The target is thioredoxin from Bacillus.

Target sequence: MIEVSSKEHFHDNIEEGVVLVDVYAPWCNPCKMIAPTLNELEESFQNVKFLKVNADDLPEVAGDLGVMSLPTVLTFVEGEPVDRMVGFLPPETYREQLNKVVNKRTK

Starting nanobody, numbered sequentially along the chain: QVQLQESGGGLVQAGGSLRLSCAASGSIGSIIAMGWYRQAPGKQRELVAAISSDGDTDYANSVKGRFTISRDNAANTVYLQMNSLKPEDTAVYYCNVYLQENPFYIALYWGQGTQVTVSS

Computed backbone of the complex, before any changes:
Amino acid sequence: MIEVSSKEHFHDNIEEGVVLVDVYAPWCNPCKMIAPTLNELEESFQNVKFLKVNADDLPEVAGDLGVMSLPTVLTFVEGEPVDRMVGFLPPETYREQLNKVVNKRTK
Amino acid sequence: QVQLQESGGGLVQAGGSLRLSCAASGSIGSIIAMGWYRQAPGKQRELVAAISSDGDTDYANSVKGRFTISRDNAANTVYLQMNSLKPEDTAVYYCNVYLQENPFYIALYWGQGTQVTVSS
């Protein structure tokens, strides 16, 4: 996963293709609980870019995205937000939603 | 719904002190952390100080030894005592709160901010 370093770095990395964004904080236990699932998805979806945004370091990015809860997983297609998953969800839910996003892009 | 109200900002001369307060109200669940962030003109918002429900504190290096965060759990209020203020401390100061409303996510709430201006 790519750790986002600035607001500019974030915007540069969401403009093309399918991008999954994990908005998290280091102290957030539900955020830690989804990390293995996201790592497995990264291995399975090599056509998807995976970004991490630390809401403590980049509160402006989290705020611009309207993130009010952690973790929040967002998906972008060609720079447009297309999906938002809030909180710790069953692992299969993340896979199913990412599959839907990838399939919509190919249509 | 949770609402945060900052107070205590203002204009102060360099070397002076201010005490910021932030009171959380509304449907308050378990507060796991409260903190202060600041944003100077043209800069990104940065952490100033945070305090966990267990009393653990974290400070930005630029404020260590000058600023002290504390909390009043009964009042759901966090304080920032700012001593030996410098012009570079000039910023809008934001309070935040992290609430665990259930085991599946942490809710994040922000205040509207209070201006601190330190004149030389």
């Amino acid at each position: 996963m790519i750790e986002v370093s600035s607001k500019e770095h974030f915007h540069d990395n969401i403009e093309e293709g399918v991008v999954l964004v994990d908005v998290y904080a280091p102290w957030c236990n539900p955020c830690k609980m989804i990390a293995p699932t996201l790592n497995e998805l990264e291995e399975s979806f090599q056509n998807v870019k995976f970004l991490k945004v630390n809401a403590d370091d980049l509160p402006e990015v989290a705020g611009d995205l309207g993130v009010m809860s952690l973790p929040t997983v967002l998906t972008f297609v060609e720079g447009e937000p297309v999906d938002r998953m809030v909180g710790f969800l069953p692992p299969e839910t993340y896979r199913e939603q990412l599959n839907k996003v990838v399939n919509k892009r190919t249509k | 719904q949770v609402q945060l109200q900052e107070s205590g900002g203002g204009l102060v001369q360099a070397g002076g002190s201010l005490r910021l307060s932030c009171a959380a109200s509304g449907s308050i669940g378990s507060i796991i952390a409260m903190g202060w962030y600041r944003q100077a003109p043209g800069k990104q918002r940065e952490l100033v100080a945070a305090i966990s429900s267990d009393g653990d504190t974290d400070y930005a290096n630029s404020v260590k030894g000058r600023f002290t965060i504390s909390r009043d759990n009964a009042a759901n209020t966090v304080y920032l005592q700012m001593n030996s203020l410098k012009p570079e401390d000039t910023a809008v100061y934001y309070c935040n709160v992290y609430l665990q409303e259930n085991p599946f996510y942490i809710a994040l709430y922000w205040g509207q901010g209070t201006q601190v201006t330190v004149s030389s």

All structures here are computed rather than measured, so every effect on binding is a prediction.

The first mutant combines Y98V and P103W in the binder's CDR3. The starting design has no reliable placement on the target, so neither old residue has known contacts. By the score, the mutant is inferior. Its placement is also uncertain, which leaves no contacts to explain the result, and both changes are discarded.

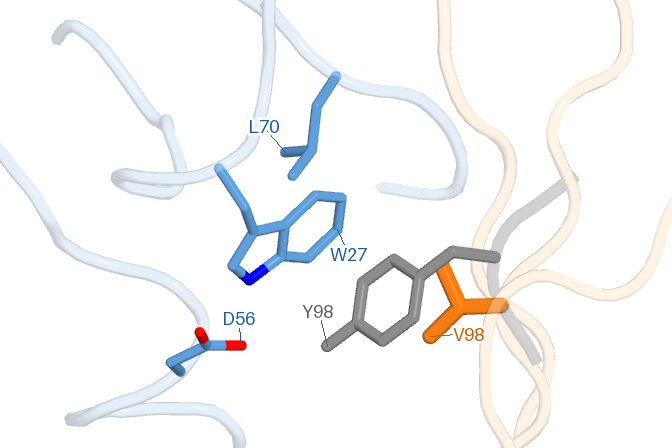
Y98V is shown near target W27, D56 and L70, with the old side chain in gray, the new one in orange and the target's residues in blue. In every panel, a dashed line is a polar contact in that particular model; the discussion ignores those that don't recur across predictions.

D58K in CDR2 and I106V in CDR3 are made on the same starting design, where neither residue has a defined partner. This pair is predicted to stabilize the complex and becomes the parent sequence, the best design so far, on which further changes are made. A binding pose now emerges. Binder K58 forms a salt bridge with target D57, while binder V106 packs against target C28 and P30 and makes a backbone-to-backbone hydrogen bond with target L70. Replacing a negative charge with a positive one plausibly suits this acidic spot, although the two changes cannot be credited separately.

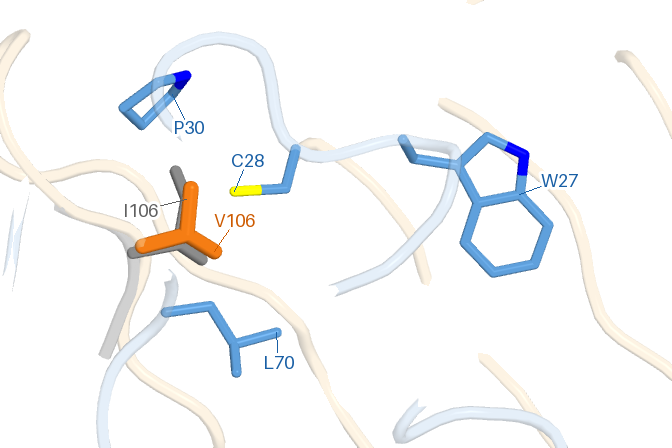
I106V is shown with target W27, C28, P30 and L70.

A33Y enlarges a CDR1 alanine that rests against target W27. The mutant is superior by the score, and the change is carried forward. The tyrosine keeps the W27 contact and also reaches target D56, packing against it and forming a hydrogen bond. Elsewhere, binder Y98 loses its own bond to D56, and binder V106 trades target P30 for L70. A ring with a polar tip probably suits a site where a tryptophan lies beside an aspartate.

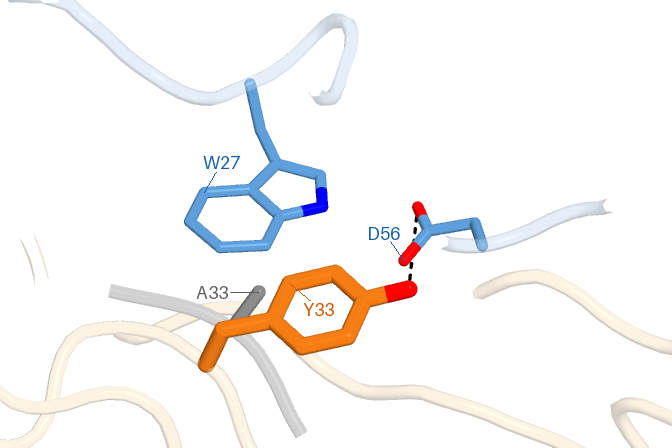
A33Y is shown with target W27 and D56.

The next mutant pairs Y33F with F104L. In the parent sequence, binder Y33 engages target W27 and D56, and F104 in CDR3 packs on target F88 while their backbones share a hydrogen bond. The changes are predicted to destabilize the complex and are dropped. Binder L104 preserves both interactions with F88, but F33 retains only W27. Binder Y98 takes up the bond to D56 again, V106 returns from target L70 to P30, and L108 meets target S69. The missing hydroxyl is a plausible cause, though the loss of the ring at binder position 104 may also matter.

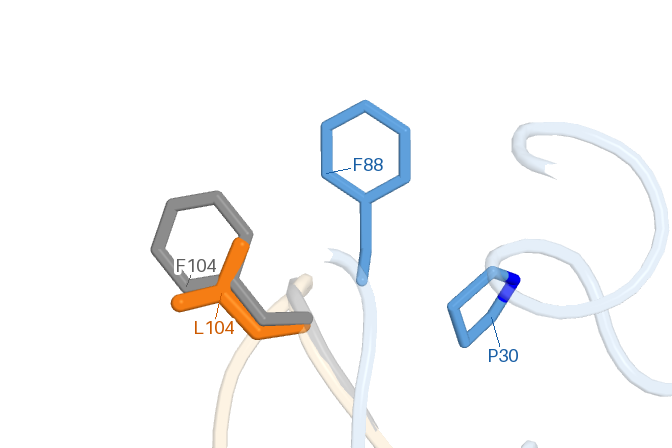
F104L is shown with target P30 and F88.

I32M alters a CDR1 residue that packs on target W27, and Q100W alters a CDR3 residue that only grazes target P30. Together they are far inferior by the score, and neither is kept. The model can no longer place the binder with confidence. Either the loss of the branched isoleucine or the bulk of the tryptophan could be responsible.

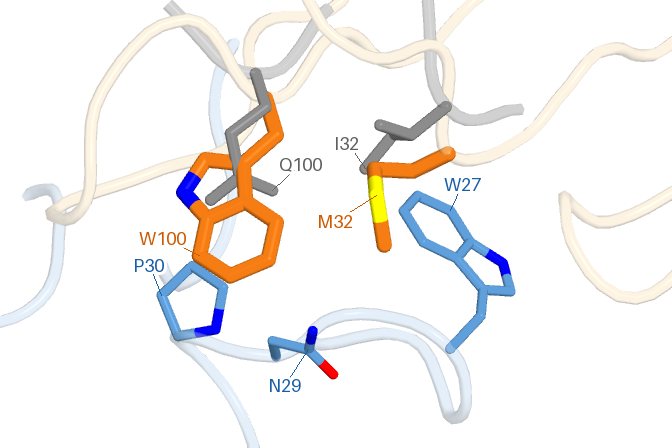
Q100W and I32M are shown with target W27, N29 and P30.

P103M and F104Y change neighboring CDR3 residues, the proline brushing target P30 and the phenylalanine holding target F88 through packing and a backbone bond. Destabilization is predicted, so the parent sequence stands. The new residues make the same contacts as the old ones, and the interface therefore offers no explanation. Removing a proline may loosen the loop, but that possibility is not tested alone.

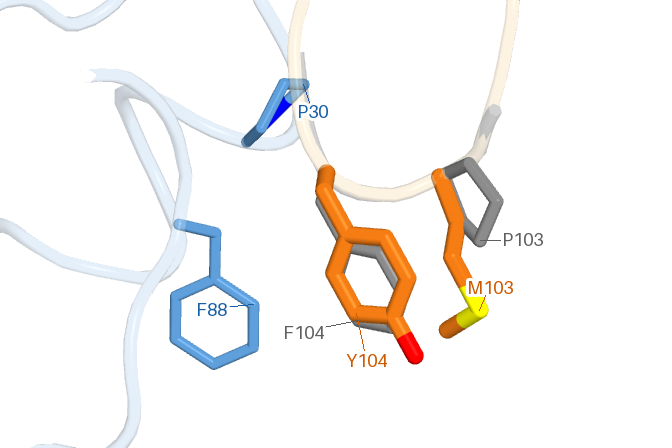
F104Y and P103M are shown with target P30 and F88.

In the mutant carrying Y98I and Q100M, the binder gives up a tyrosine that lies against target W27 and L70 and a glutamine that lightly touches target P30. The score rates it far inferior, and it is set aside. No dependable pose remains. The tyrosine has the more substantial contacts, making its loss the likelier cause, although the pairing leaves this open.

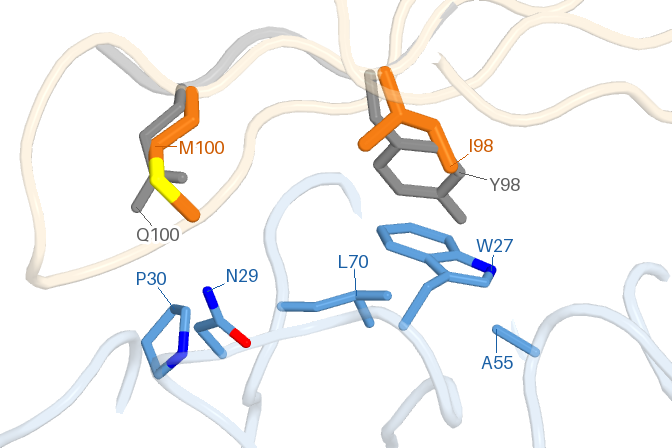
Y98I and Q100M are shown with target W27, N29, P30, A55 and L70.

S52T adds a methyl group to a CDR2 serine that has no consistent contact with the target. It is predicted to stabilize the complex and joins the parent sequence. The threonine packs against target W27. The extra carbon probably fills a small gap beside the indole ring while preserving the hydroxyl.

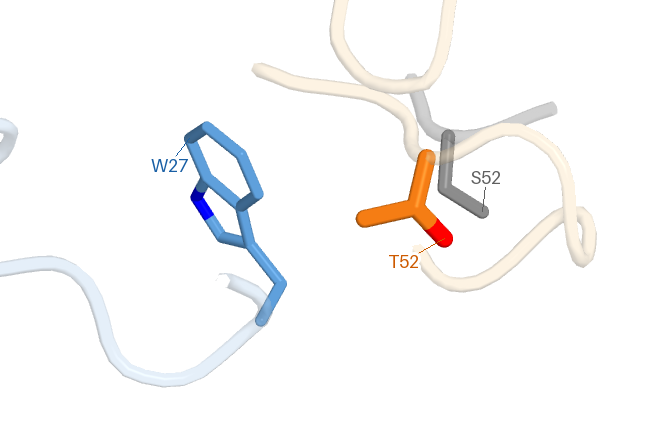
S52T is shown with target W27.

Y105F removes the hydroxyl from a CDR3 tyrosine that packs on target S69. The score is essentially unchanged, and the tyrosine is retained. The phenylalanine makes only glancing contacts with target P30, S69, L70 and G87, which suggests that the hydroxyl contributes little here.

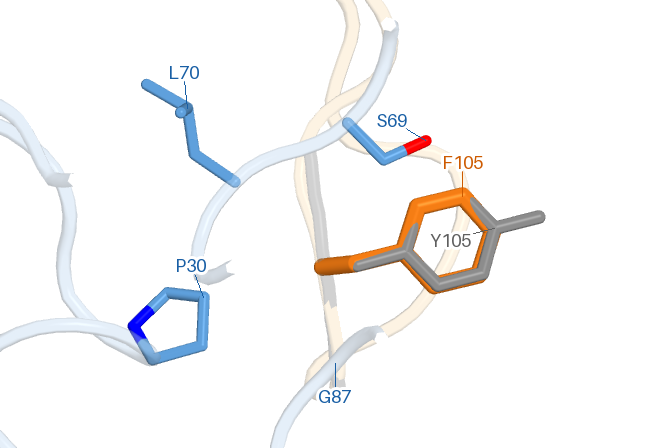
Y105F is shown with target P30, S69, L70 and G87.

Y98L replaces the binder tyrosine that spans target W27 and L70, this time as a single change. A large destabilization is predicted, and the change is rejected. The leucine hardly reaches L70 and no longer packs on W27. Binder I32 also loses W27 and framework Q44 loses target E60, while binder V106 gains target C28. Hydrophobicity alone appears insufficient, and the reach and flat face of the ring may help seat the whole binder.

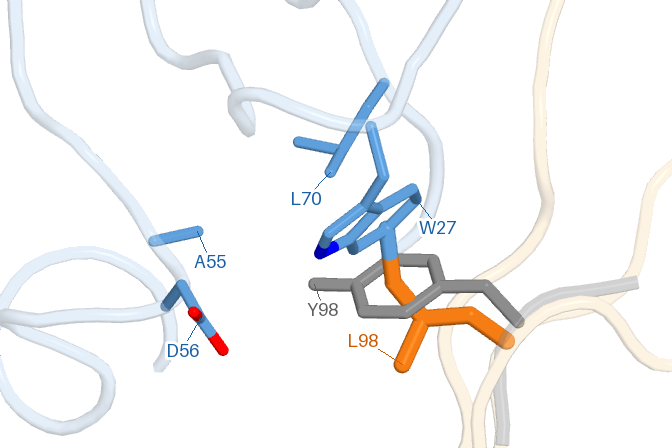
Y98L is shown with target W27, A55, D56 and L70.

With Y33V, a small branched residue takes the place of the binder tyrosine that contacts target W27 and D56. This mutant is far inferior by the score and is not carried forward. Valine still touches W27 but neither packs on D56 nor bonds to it. It probably offers too little surface, and it has no polar group.

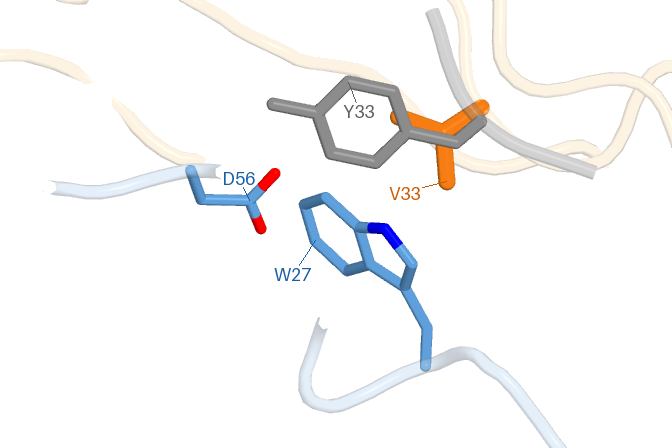
Y33V is shown with target W27 and D56.

Y98R puts a positive charge where the binder's tyrosine packs on target W27 and L70. The complex is predicted to be destabilized, so the tyrosine stays. Arginine forms a salt bridge with target D56 but loses both packing contacts. Binder V106 shifts from target L70 to P30, and binder L108 picks up L70. The new charge pair apparently does not repay the lost aromatic packing.

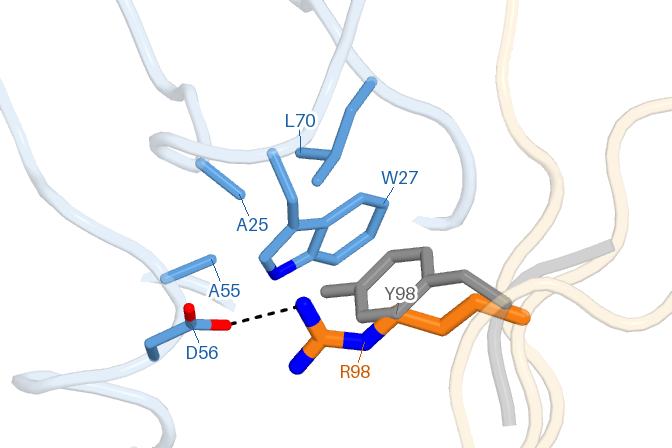
Y98R is shown with target A25, W27, A55, D56 and L70.

Y98N exchanges the same tyrosine, with its contacts to target W27 and L70, for a short amide. The result is far inferior by the score and is discarded. Asparagine hydrogen-bonds to target D56, while binder V106 leaves L70 for target C28 and P30, and binder L108 moves onto L70. As with arginine, a polar link to D56 seems a poor substitute for covering the two hydrophobic residues.

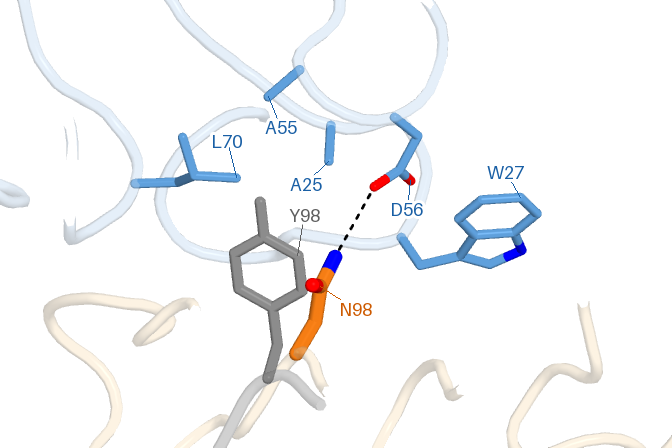
Y98N is shown with target A25, W27, A55, D56 and L70.

P103Y and V106I both enlarge CDR3 residues. The proline skims target P30 and M33, and the valine packs on target W27 and L70, with a backbone bond to the latter. The pair is predicted to destabilize the complex greatly, and neither change is adopted. Binder Y103 gains packing on target M33 and F88. Binder I106 keeps W27 and the backbone bond but packs on target C28 and P30 in place of L70. The added contacts evidently do not compensate, perhaps because the larger residue at 106 fits poorly or because the proline helps shape the loop.

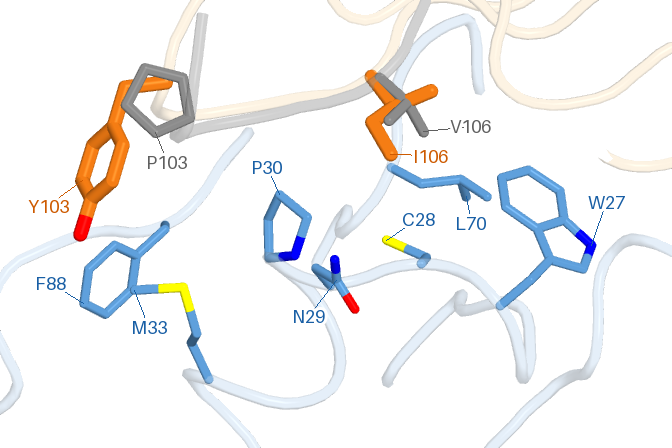
V106I and P103Y are shown with target W27, C28, N29, P30, M33, L70 and F88.

Q100Y introduces a ring at the binder position that just brushes target P30. Predicted stability stays about the same, and the parent sequence keeps its glutamine. The tyrosine does pack on P30, so there appears to be room for a ring here but little reward for it.

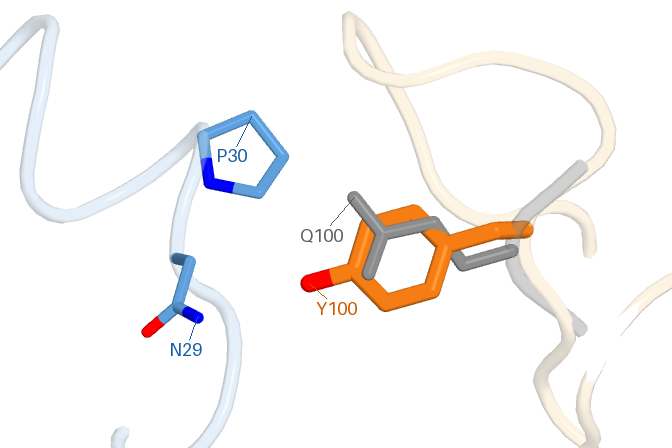
Q100Y is shown with target N29 and P30.

Y33L substitutes leucine for the binder tyrosine that touches target W27 and bonds to D56. By the score it is far inferior, and it is dropped. Leucine holds only W27. Binder K58 loses its salt bridge to target D57, L108 loses its packing on target M68, and V106 moves from target L70 to P30, although binder Y98 regains a bond to D56. Taken with the valine result, this suggests that an aliphatic side chain cannot replace the polar ring.

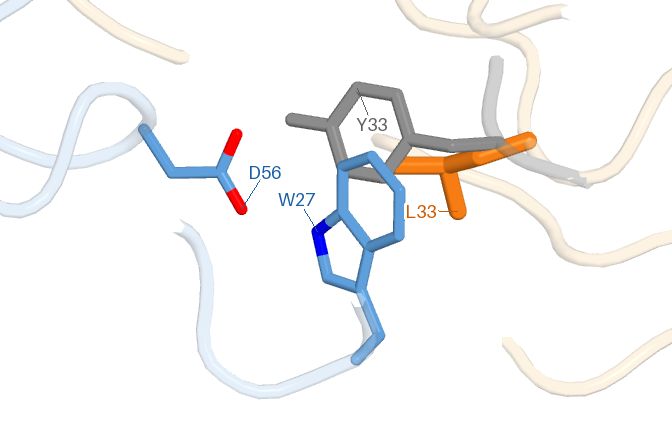
Y33L is shown with target W27 and D56.

Y33H is combined with A107N in CDR3. Beforehand, the tyrosine engages target W27 and D56, and the alanine makes only faint contact with target M68 and S69. The mutant is predicted to stabilize the complex, and both changes are kept. Binder H33 gives up D56 but packs on W27 and hydrogen-bonds to it, while binder N107 forms a hydrogen bond with S69. A polar ring at position 33 thus seems workable without the D56 bond, though the gain cannot be assigned to either change alone.

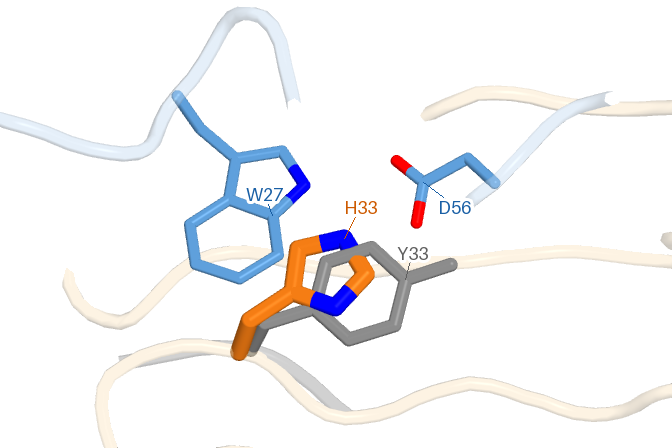
Y33H is shown with target W27 and D56.

This mutant is the best design overall, far superior to the start by the score and with a confidently predicted interface. It differs from the start by A33H, S52T, D58K, I106V and A107N.

Final sequence: QVQLQESGGGLVQAGGSLRLSCAASGSIGSIIHMGWYRQAPGKQRELVAAITSDGDTKYANSVKGRFTISRDNAANTVYLQMNSLKPEDTAVYYCNVYLQENPFYVNLYWGQGTQVTVSS

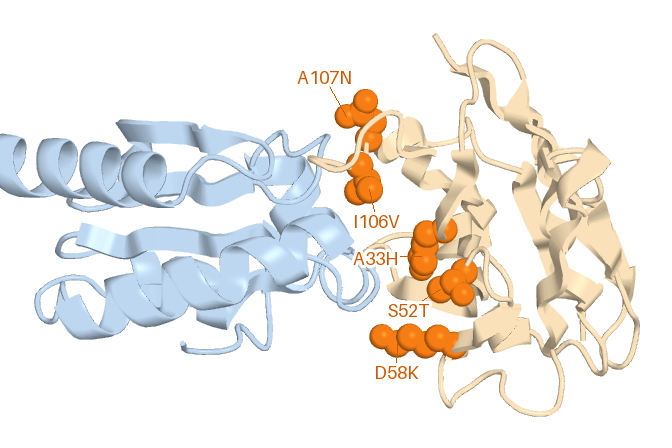
The whole final complex is shown with the target in pale blue, the binder in pale orange and the side chains that differ from the start as orange spheres.

The predictions favor a binder that surrounds target W27 and covers target L70. On the binder, this means an aromatic Y98 and a compact V106 touching both, a polar ring such as histidine or tyrosine at position 33, and I32 alongside. Threonine is also favored over serine at binder position 52. CDR3 is further anchored by backbone hydrogen bonds from F104, V106 and L108 to target F88, L70 and M68, respectively, with hydrophobic packing at each and a polar link from N107 to target S69.

The target's acidic residues are matched by positive or hydrogen-bonding partners, with binder K58 at target D57 and framework Q39 at target E60. The framework also contributes Y37 at target D56 and P59, W110 at P59, and Q44 and R45 at E60, although none of these framework residues is varied.

The predictions disfavor aliphatic residues at binder position 33 and any trade of the Y98 ring for a smaller hydrophobe or a polar link to target D56. Replacing binder P103 is also unpromising, though it is only tried alongside other changes. The substitutions tested singly at binder positions 100 and 105 make little difference. For this target, the models favor preserving the fit around W27 and L70 over simply adding contacts.